Nanobody design against UPF0235 protein E6J17_04835

The target was UPF0235 protein E6J17_04835 from the Terrabacteria group, or possibly one domain of it.

Target sequence: MTENEVRFAVRLTPRGGSDAVEGVVDGVLRARVAAPPVEGAANQALLRLLADELGVARRAVRLVAGAAGRQKLVVVEGMTPGEVLARWPGLRV

Starting nanobody, numbered sequentially along the chain: EVQLVESGGGLVQAGESLRLSCAASGSLFGLKSMGWYRQPPGKQREGVAAIYRDGLIWYAESVKGRFAISKANAKNTVYLQMNSLRPEDTAVYYCKVTVGDNEYWGQGTQVTVSS

Co-folded model of the target and the binder:
Amino acid sequence: MTENEVRFAVRLTPRGGSDAVEGVVDGVLRARVAAPPVEGAANQALLRLLADELGVARRAVRLVAGAAGRQKLVVVEGMTPGEVLARWPGLRV
Amino acid sequence: EVQLVESGGGLVQAGESLRLSCAASGSLFGLKSMGWYRQPPGKQREGVAAIYRDGLIWYAESVKGRFAISKANAKNTVYLQMNSLRPEDTAVYYCKVTVGDNEYWGQGTQVTVSS
């Protein structure tokens, strides 16, 4: 249906007490999740958090890089850069 | 399941207004967003406006200041008020709703703006 996708970097803090987007620092989205950093649990919690925040289907949000580290590259399908920037001003998209 | 019905399209002259409606039937439990997209003749579909679950509203730069999105929660209906229409606003307009892990689209309604 759409050809639009947006890629951006995320710095993820696992075991953070709750799931939340914390803001943007130097063009990078800061997020935390309660899930521990084991067996991809933190990654899955991140992708769900971002889908909920952006108002898109879970399958529209995917991890492209950084599965093992705190720095992630995420892609969102079906959104324009403007839609993402409306939520998170300052994010490098 | 969610079904969407758009209405309110038609032929108008430049400078006039139209109001599109999108009535949703079915359960909206887990609603994430509602929005409008358009496909101009011979071009790709593009986003026009969206309302998110937390009340954030987004507009494409080309329509900002002229179009207004709103919703009537009691009626499960989203509206697009289109003022100061221009020929370049000519397109098929689609309603999109995201509920849980699913997105739903309306059938589309034609808007034609003559100069």

All structures and outcomes here were computed, so every statement about binding is a prediction rather than a measurement.

The first mutant was L56R, in CDR2, where the binder's Leu56 rested against target Arg87. It ranked worse than the starting design, which remained the current lead. No reliable binding pose emerged, perhaps because the edit set one positive charge beside another.

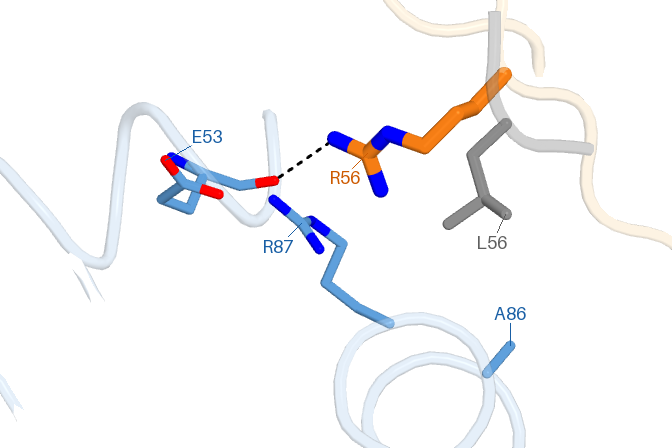
L56R near target Glu53, Ala86 and Arg87, with the old side chain in gray, the new one in orange and target residues in blue. Only one of the repeated predictions is pictured each time, with dashes for its possible hydrogen bonds; the text goes by what most predictions agree on, which may be fewer bonds.

D54F replaced the CDR2 aspartate that formed a salt bridge with target Arg87. The edit was predicted to destabilize the complex severely, and the binder's placement became uncertain. An uncharged ring cannot supply that ion pair, which probably explains the loss.

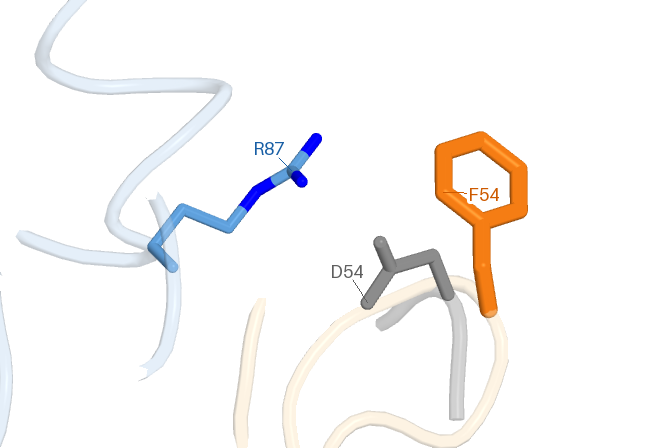
D54F beside target Arg87.

K96Q changed a lysine at the base of CDR3 that only grazed target Gly78. This mutant ranked far worse and had no dependable pose. So faint a contact does not explain the result.

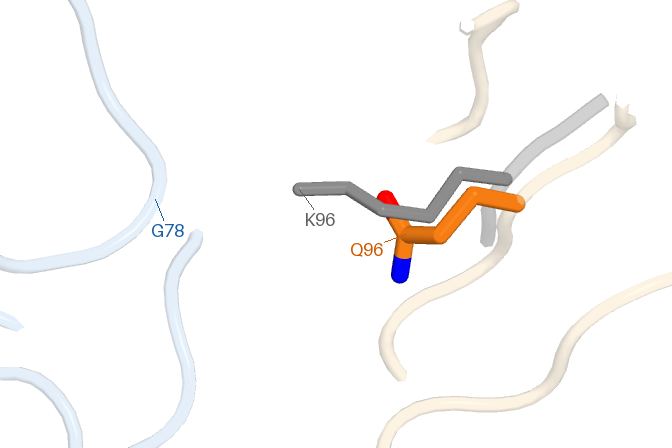
K96Q beside target Gly78.

D101T altered a CDR3 aspartate whose backbone hydrogen-bonded to target Arg59. The modelled interface deteriorated sharply, leaving no trustworthy arrangement of the chains. Threonine has the same backbone groups, so the aspartate's charge or its influence on loop shape may have mattered.

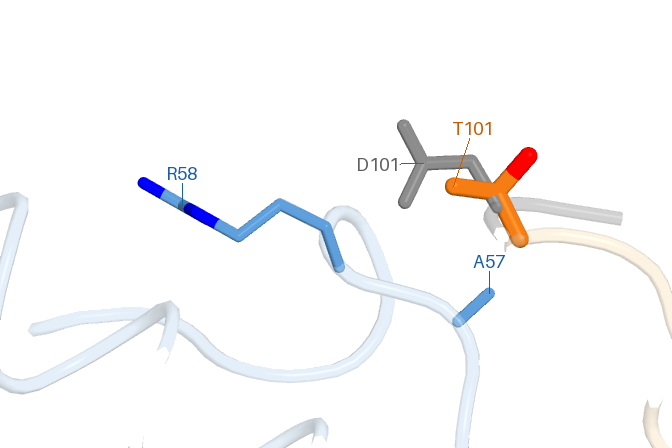
D101T with target Ala57 and Arg58.

S33R lengthened a CDR1 residue that lay against target Gly55 and hydrogen-bonded to its backbone. It was predicted to stabilize the complex greatly and became the current lead. Arg33 gave up the hydrogen bond but still packed on Gly55, and it formed a salt bridge with Glu83 on a target helix. Binder Tyr52 also gained packing on target Arg87, and binder Asp101 a hydrogen bond to the backbone of target Arg58. Reaching the glutamate with a long, positive side chain was probably the main benefit.

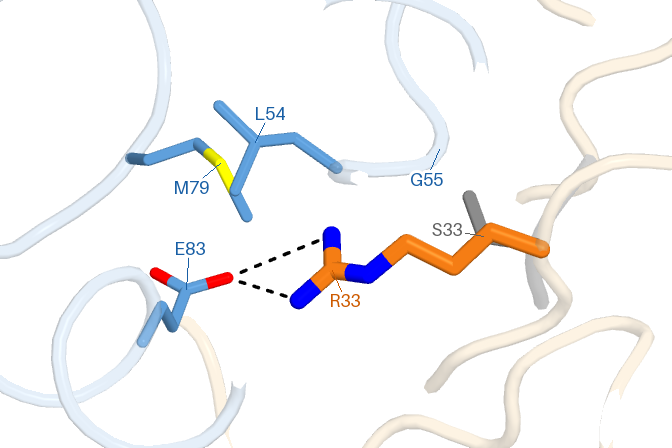
S33R among target Leu54, Gly55, Met79 and Glu83.

R33I, made on this new lead, exchanged the arginine touching target Gly55 and Glu83 for a branched hydrocarbon. It was expected to hurt badly, and no credible pose was found. Isoleucine offers neither arginine's charge nor serine's hydroxyl, so this site seems to need polar chemistry.

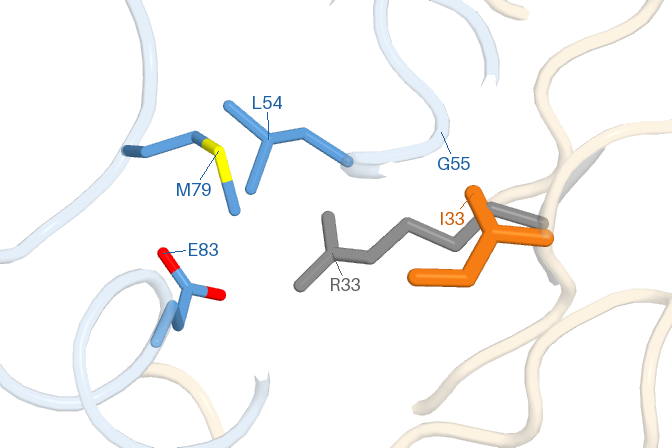
R33I among target Leu54, Gly55, Met79 and Glu83.

In W58D, the edited CDR2 tryptophan had covered Glu83 and Ala86 of the target helix. The modelled interaction got much weaker, with no settled pose. Aspartate removed a broad packing surface and would bring a negative charge near Glu83; either could have been responsible.

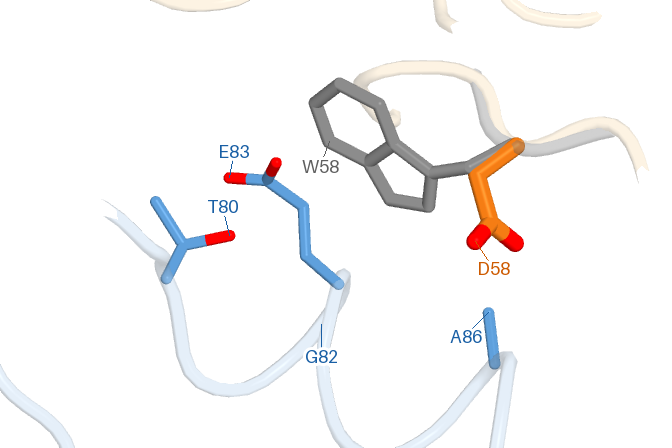
W58D laid onto the earlier design's pose, with target Thr80, Gly82, Glu83 and Ala86.

D54E added a methylene to the binder's acidic partner for target Arg87. It ranked worse than the current lead. The salt bridge survived, and binder Tyr52 gained a hydrogen bond to the backbone of target Leu54. However, Tyr52 lost its packing on Arg87, and binder Asp101 lost its bond to the target's Arg58 backbone. The extra length may have shifted the fit.

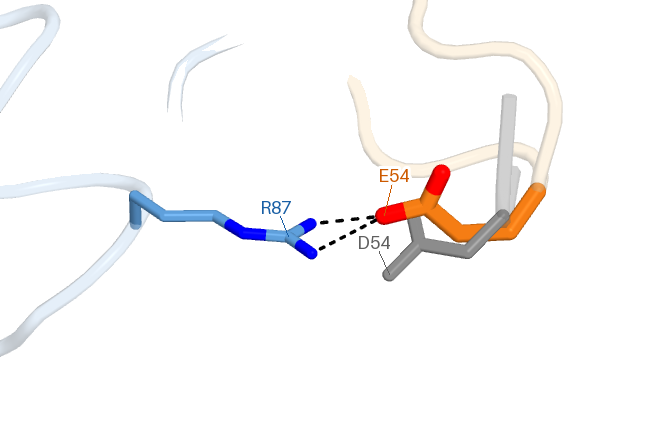
D54E beside target Arg87.

D54S put a small, neutral residue in place of the same aspartate paired with target Arg87. A large destabilization was predicted, and the pose was unresolved. Together, the substitutions here suggested that negative charge mattered most and that aspartate's length fitted best.

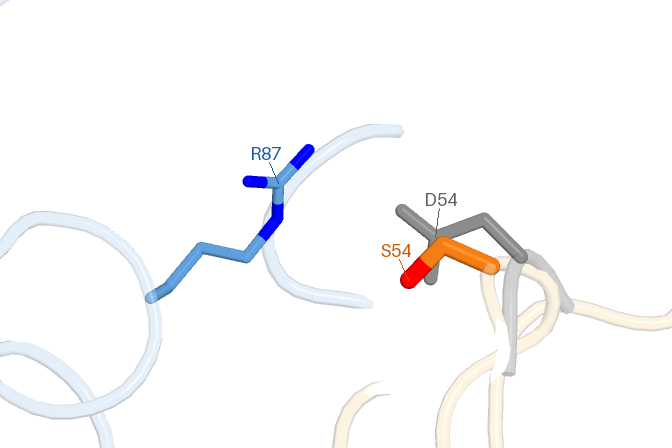
D54S beside target Arg87.

T98N changed the CDR3 threonine nestled against Gly55 and Val56 in a target loop. The modelled interface deteriorated. Asn98 merely brushed Gly55, although binder Asp101 picked up packing on target Ala57. A polar amide probably suited this small nonpolar patch less well than threonine's methyl group.

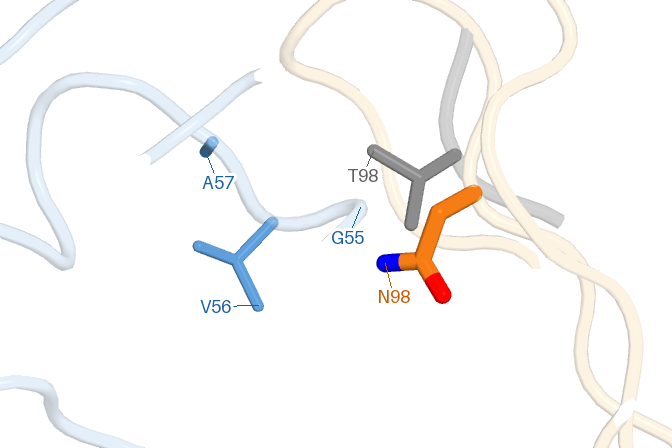
T98N facing target Gly55, Val56 and Ala57.

D101M replaced the binder aspartate that, in the current lead, hydrogen-bonded to the target's Arg58 backbone and, through its own backbone, to Arg59. The mutant ranked far worse. Met101 packed on Arg58 and made a backbone-to-backbone hydrogen bond with it, while binder Tyr52 bonded to the backbone of target Leu54. These contacts apparently could not replace a carboxylate in such arginine-rich surroundings.

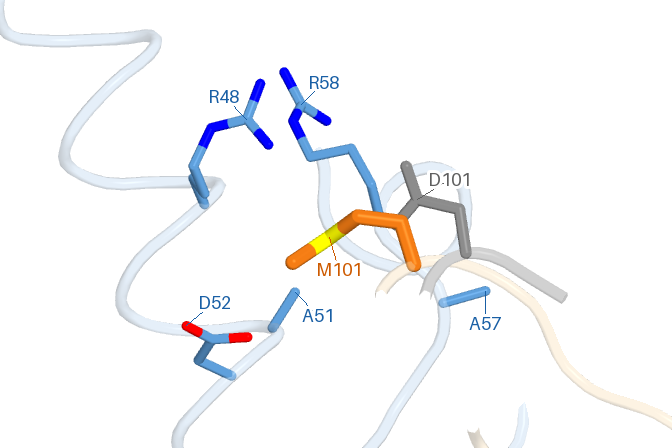
D101M with target Arg48, Ala51, Asp52, Ala57 and Arg58.

T98F introduced an aromatic ring where the binder's threonine met target Gly55 and Val56. The predicted complex was far less stable, and its geometry could not be assigned with confidence. The ring may have been too large to fit so close to the target loop.

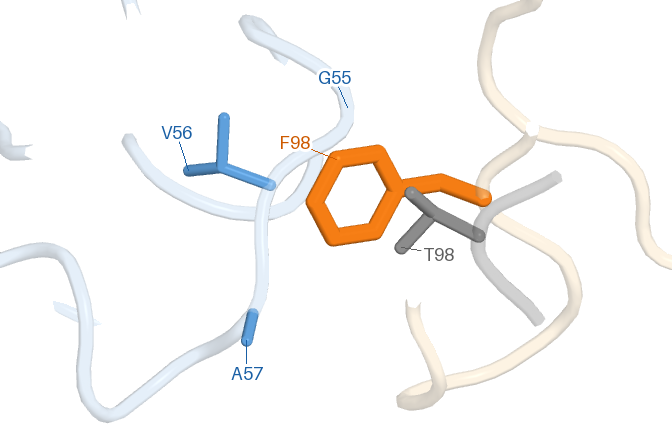
T98F facing target Gly55, Val56 and Ala57.

With T98L, the threonine on target Gly55 and Val56 became leucine. This was expected to hurt binding. Leu98 kept both contacts and binder Asp101 gained packing on target Ala57, so the contacts alone do not explain the decline. Threonine's compact, branched shape may simply have fitted better than any of the larger replacements.

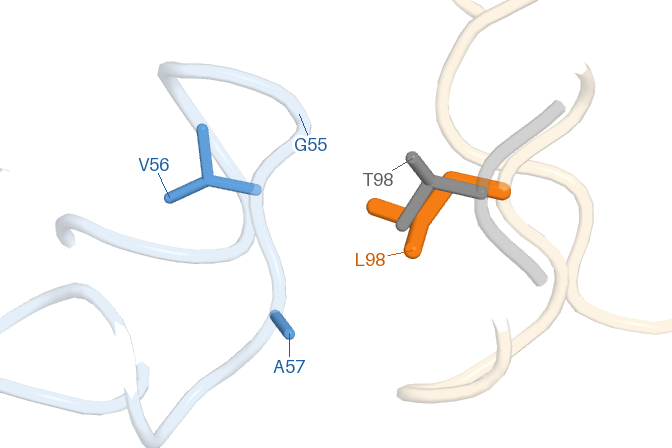
T98L facing target Gly55, Val56 and Ala57.

D101P placed proline at the CDR3 position hydrogen-bonded to target Arg58 and Arg59. The modelled interaction got weaker. Pro101 made a backbone-to-backbone bond with Arg58 but none with Arg59, which instead formed a salt bridge with binder Glu103. Binder Tyr52 bonded to the target's Leu54 backbone, while binder Trp58 lost contact with target Ala86. The new salt bridge may have partly offset the missing aspartate.

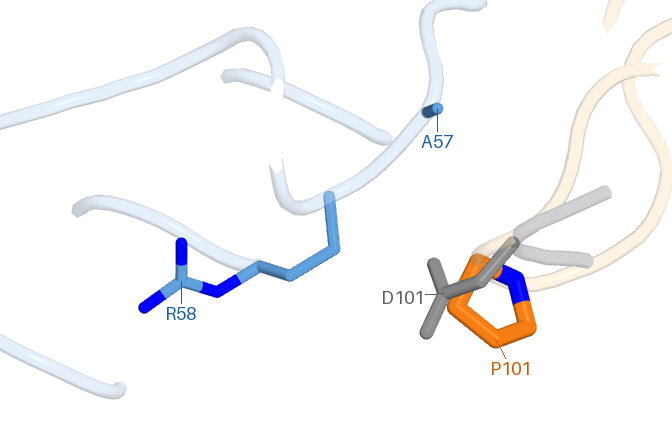
D101P with target Ala57 and Arg58.

D101S shortened the same aspartate, the partner of target Arg58 and Arg59, to serine. The modelled interface deteriorated greatly. Ser101 scarcely reached target Ala57 and Arg58, and a new bond from binder Tyr52 to the target's Leu54 backbone did not compensate. Every replacement at position 101 had been neutral and had ranked lower, pointing to a role for the negative charge.

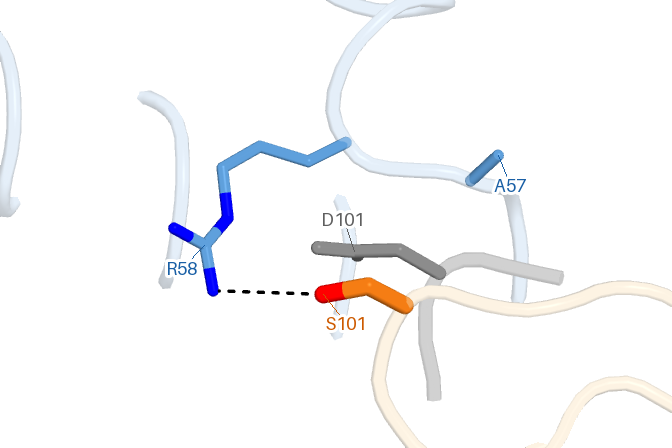
D101S with target Ala57 and Arg58.

Y52W enlarged the CDR2 aromatic residue lying against target Leu54 and Arg87. The modelled interaction got much stronger, and the mutant became the current lead, with Arg33 retained. Trp52 kept that packing and added a hydrogen bond to the Leu54 backbone. Tyrosine had made such a bond in several lower-ranked mutants, so the gain probably also owed something to the indole's broader surface.

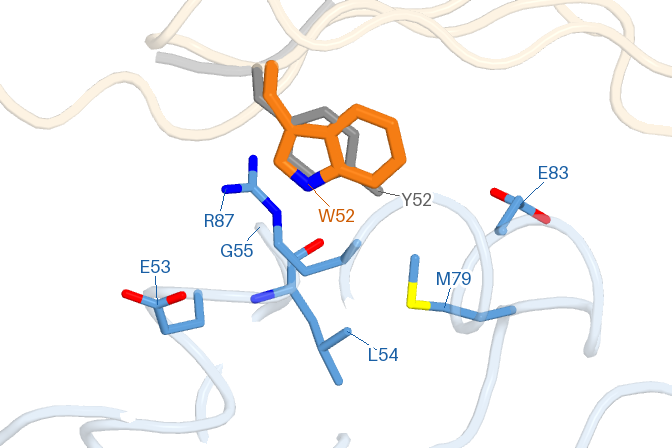
Y52W among target Glu53, Leu54, Gly55, Met79, Glu83 and Arg87.

W52L swapped that tryptophan, with its hold on target Leu54 and Arg87, for a smaller aliphatic residue. It ranked worse. Leu52 still packed on Leu54 but lost the hydrogen bond and the Arg87 contact. New hydrogen bonds from binder Arg33 to the target's Leu54 backbone, and from framework Gln44 to target Thr2, did not make up the difference. A large aromatic face seemed better able to span the site.

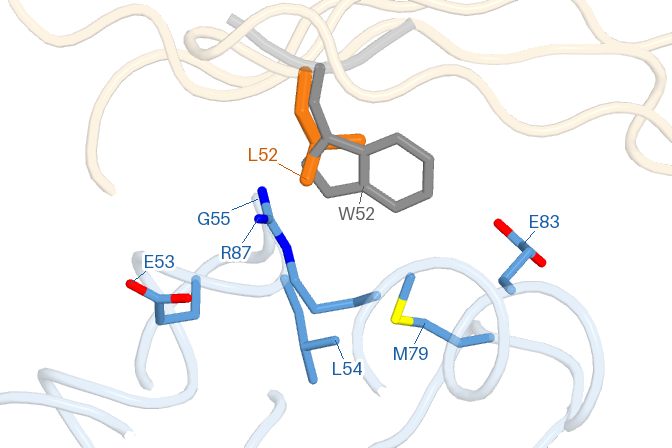
W52L among target Glu53, Leu54, Gly55, Met79, Glu83 and Arg87.

R33S restored the original serine in the Trp52 background, removing the arginine that packed on target Gly55 and paired with Glu83. The edit was predicted to destabilize the complex greatly. Ser33 regained its bond to the Gly55 backbone, binder Tyr37 and Trp52 made contact with Glu83, and binder Trp58 packed on target Gly82. Yet the salt bridge was gone, as were Trp52's packing on target Arg87 and binder Asp101's bond to the target's Arg58 backbone. Arg33 thus appeared to support the wider interface with either aromatic at position 52.

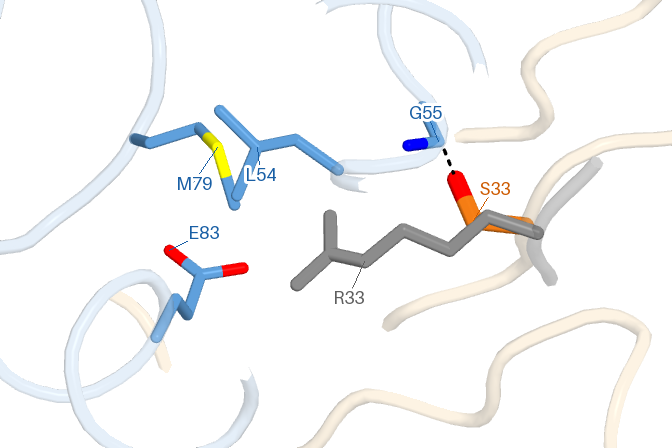
R33S among target Leu54, Gly55, Met79 and Glu83.

The best design overall was S33R+Y52W, which ranked far better than the start and had a confidently predicted interface.

Final sequence: EVQLVESGGGLVQAGESLRLSCAASGSLFGLKRMGWYRQPPGKQREGVAAIWRDGLIWYAESVKGRFAISKANAKNTVYLQMNSLRPEDTAVYYCKVTVGDNEYWGQGTQVTVSS

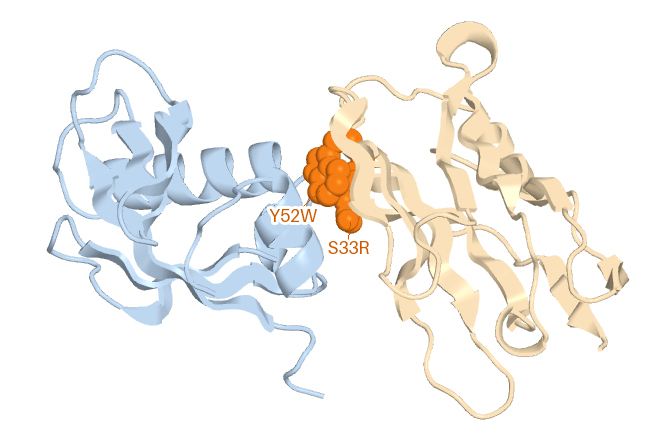
The whole final complex, with the target in pale blue, the binder in pale orange and the side chains that differ from the start as orange spheres.

For this target, the predictions favored matched charges around close aromatic packing. On the binder, that meant a long, positive Arg33 for target Glu83 and a short, acidic Asp54 for target Arg87. Asp101 was preferred beside target Arg58 and Arg59, and in the final model it also formed a salt bridge with target Arg48. Packing was best served by Trp52 across target Leu54 and Arg87, Trp58 on target Glu83 and Ala86, Leu56 against target Arg87, and a compact Thr98 on target Val56. Binder Lys32, never varied, paired with target Asp52 and bonded to the Val56 backbone, although it sat near the like-charged Arg48.

The predictions argued against neutralizing binder positions 33, 54 or 101, lengthening Asp54, placing arginine at 56, trading either interface tryptophan for a small side chain, or enlarging Thr98. They also favored keeping Lys96, despite how little of the target it touched.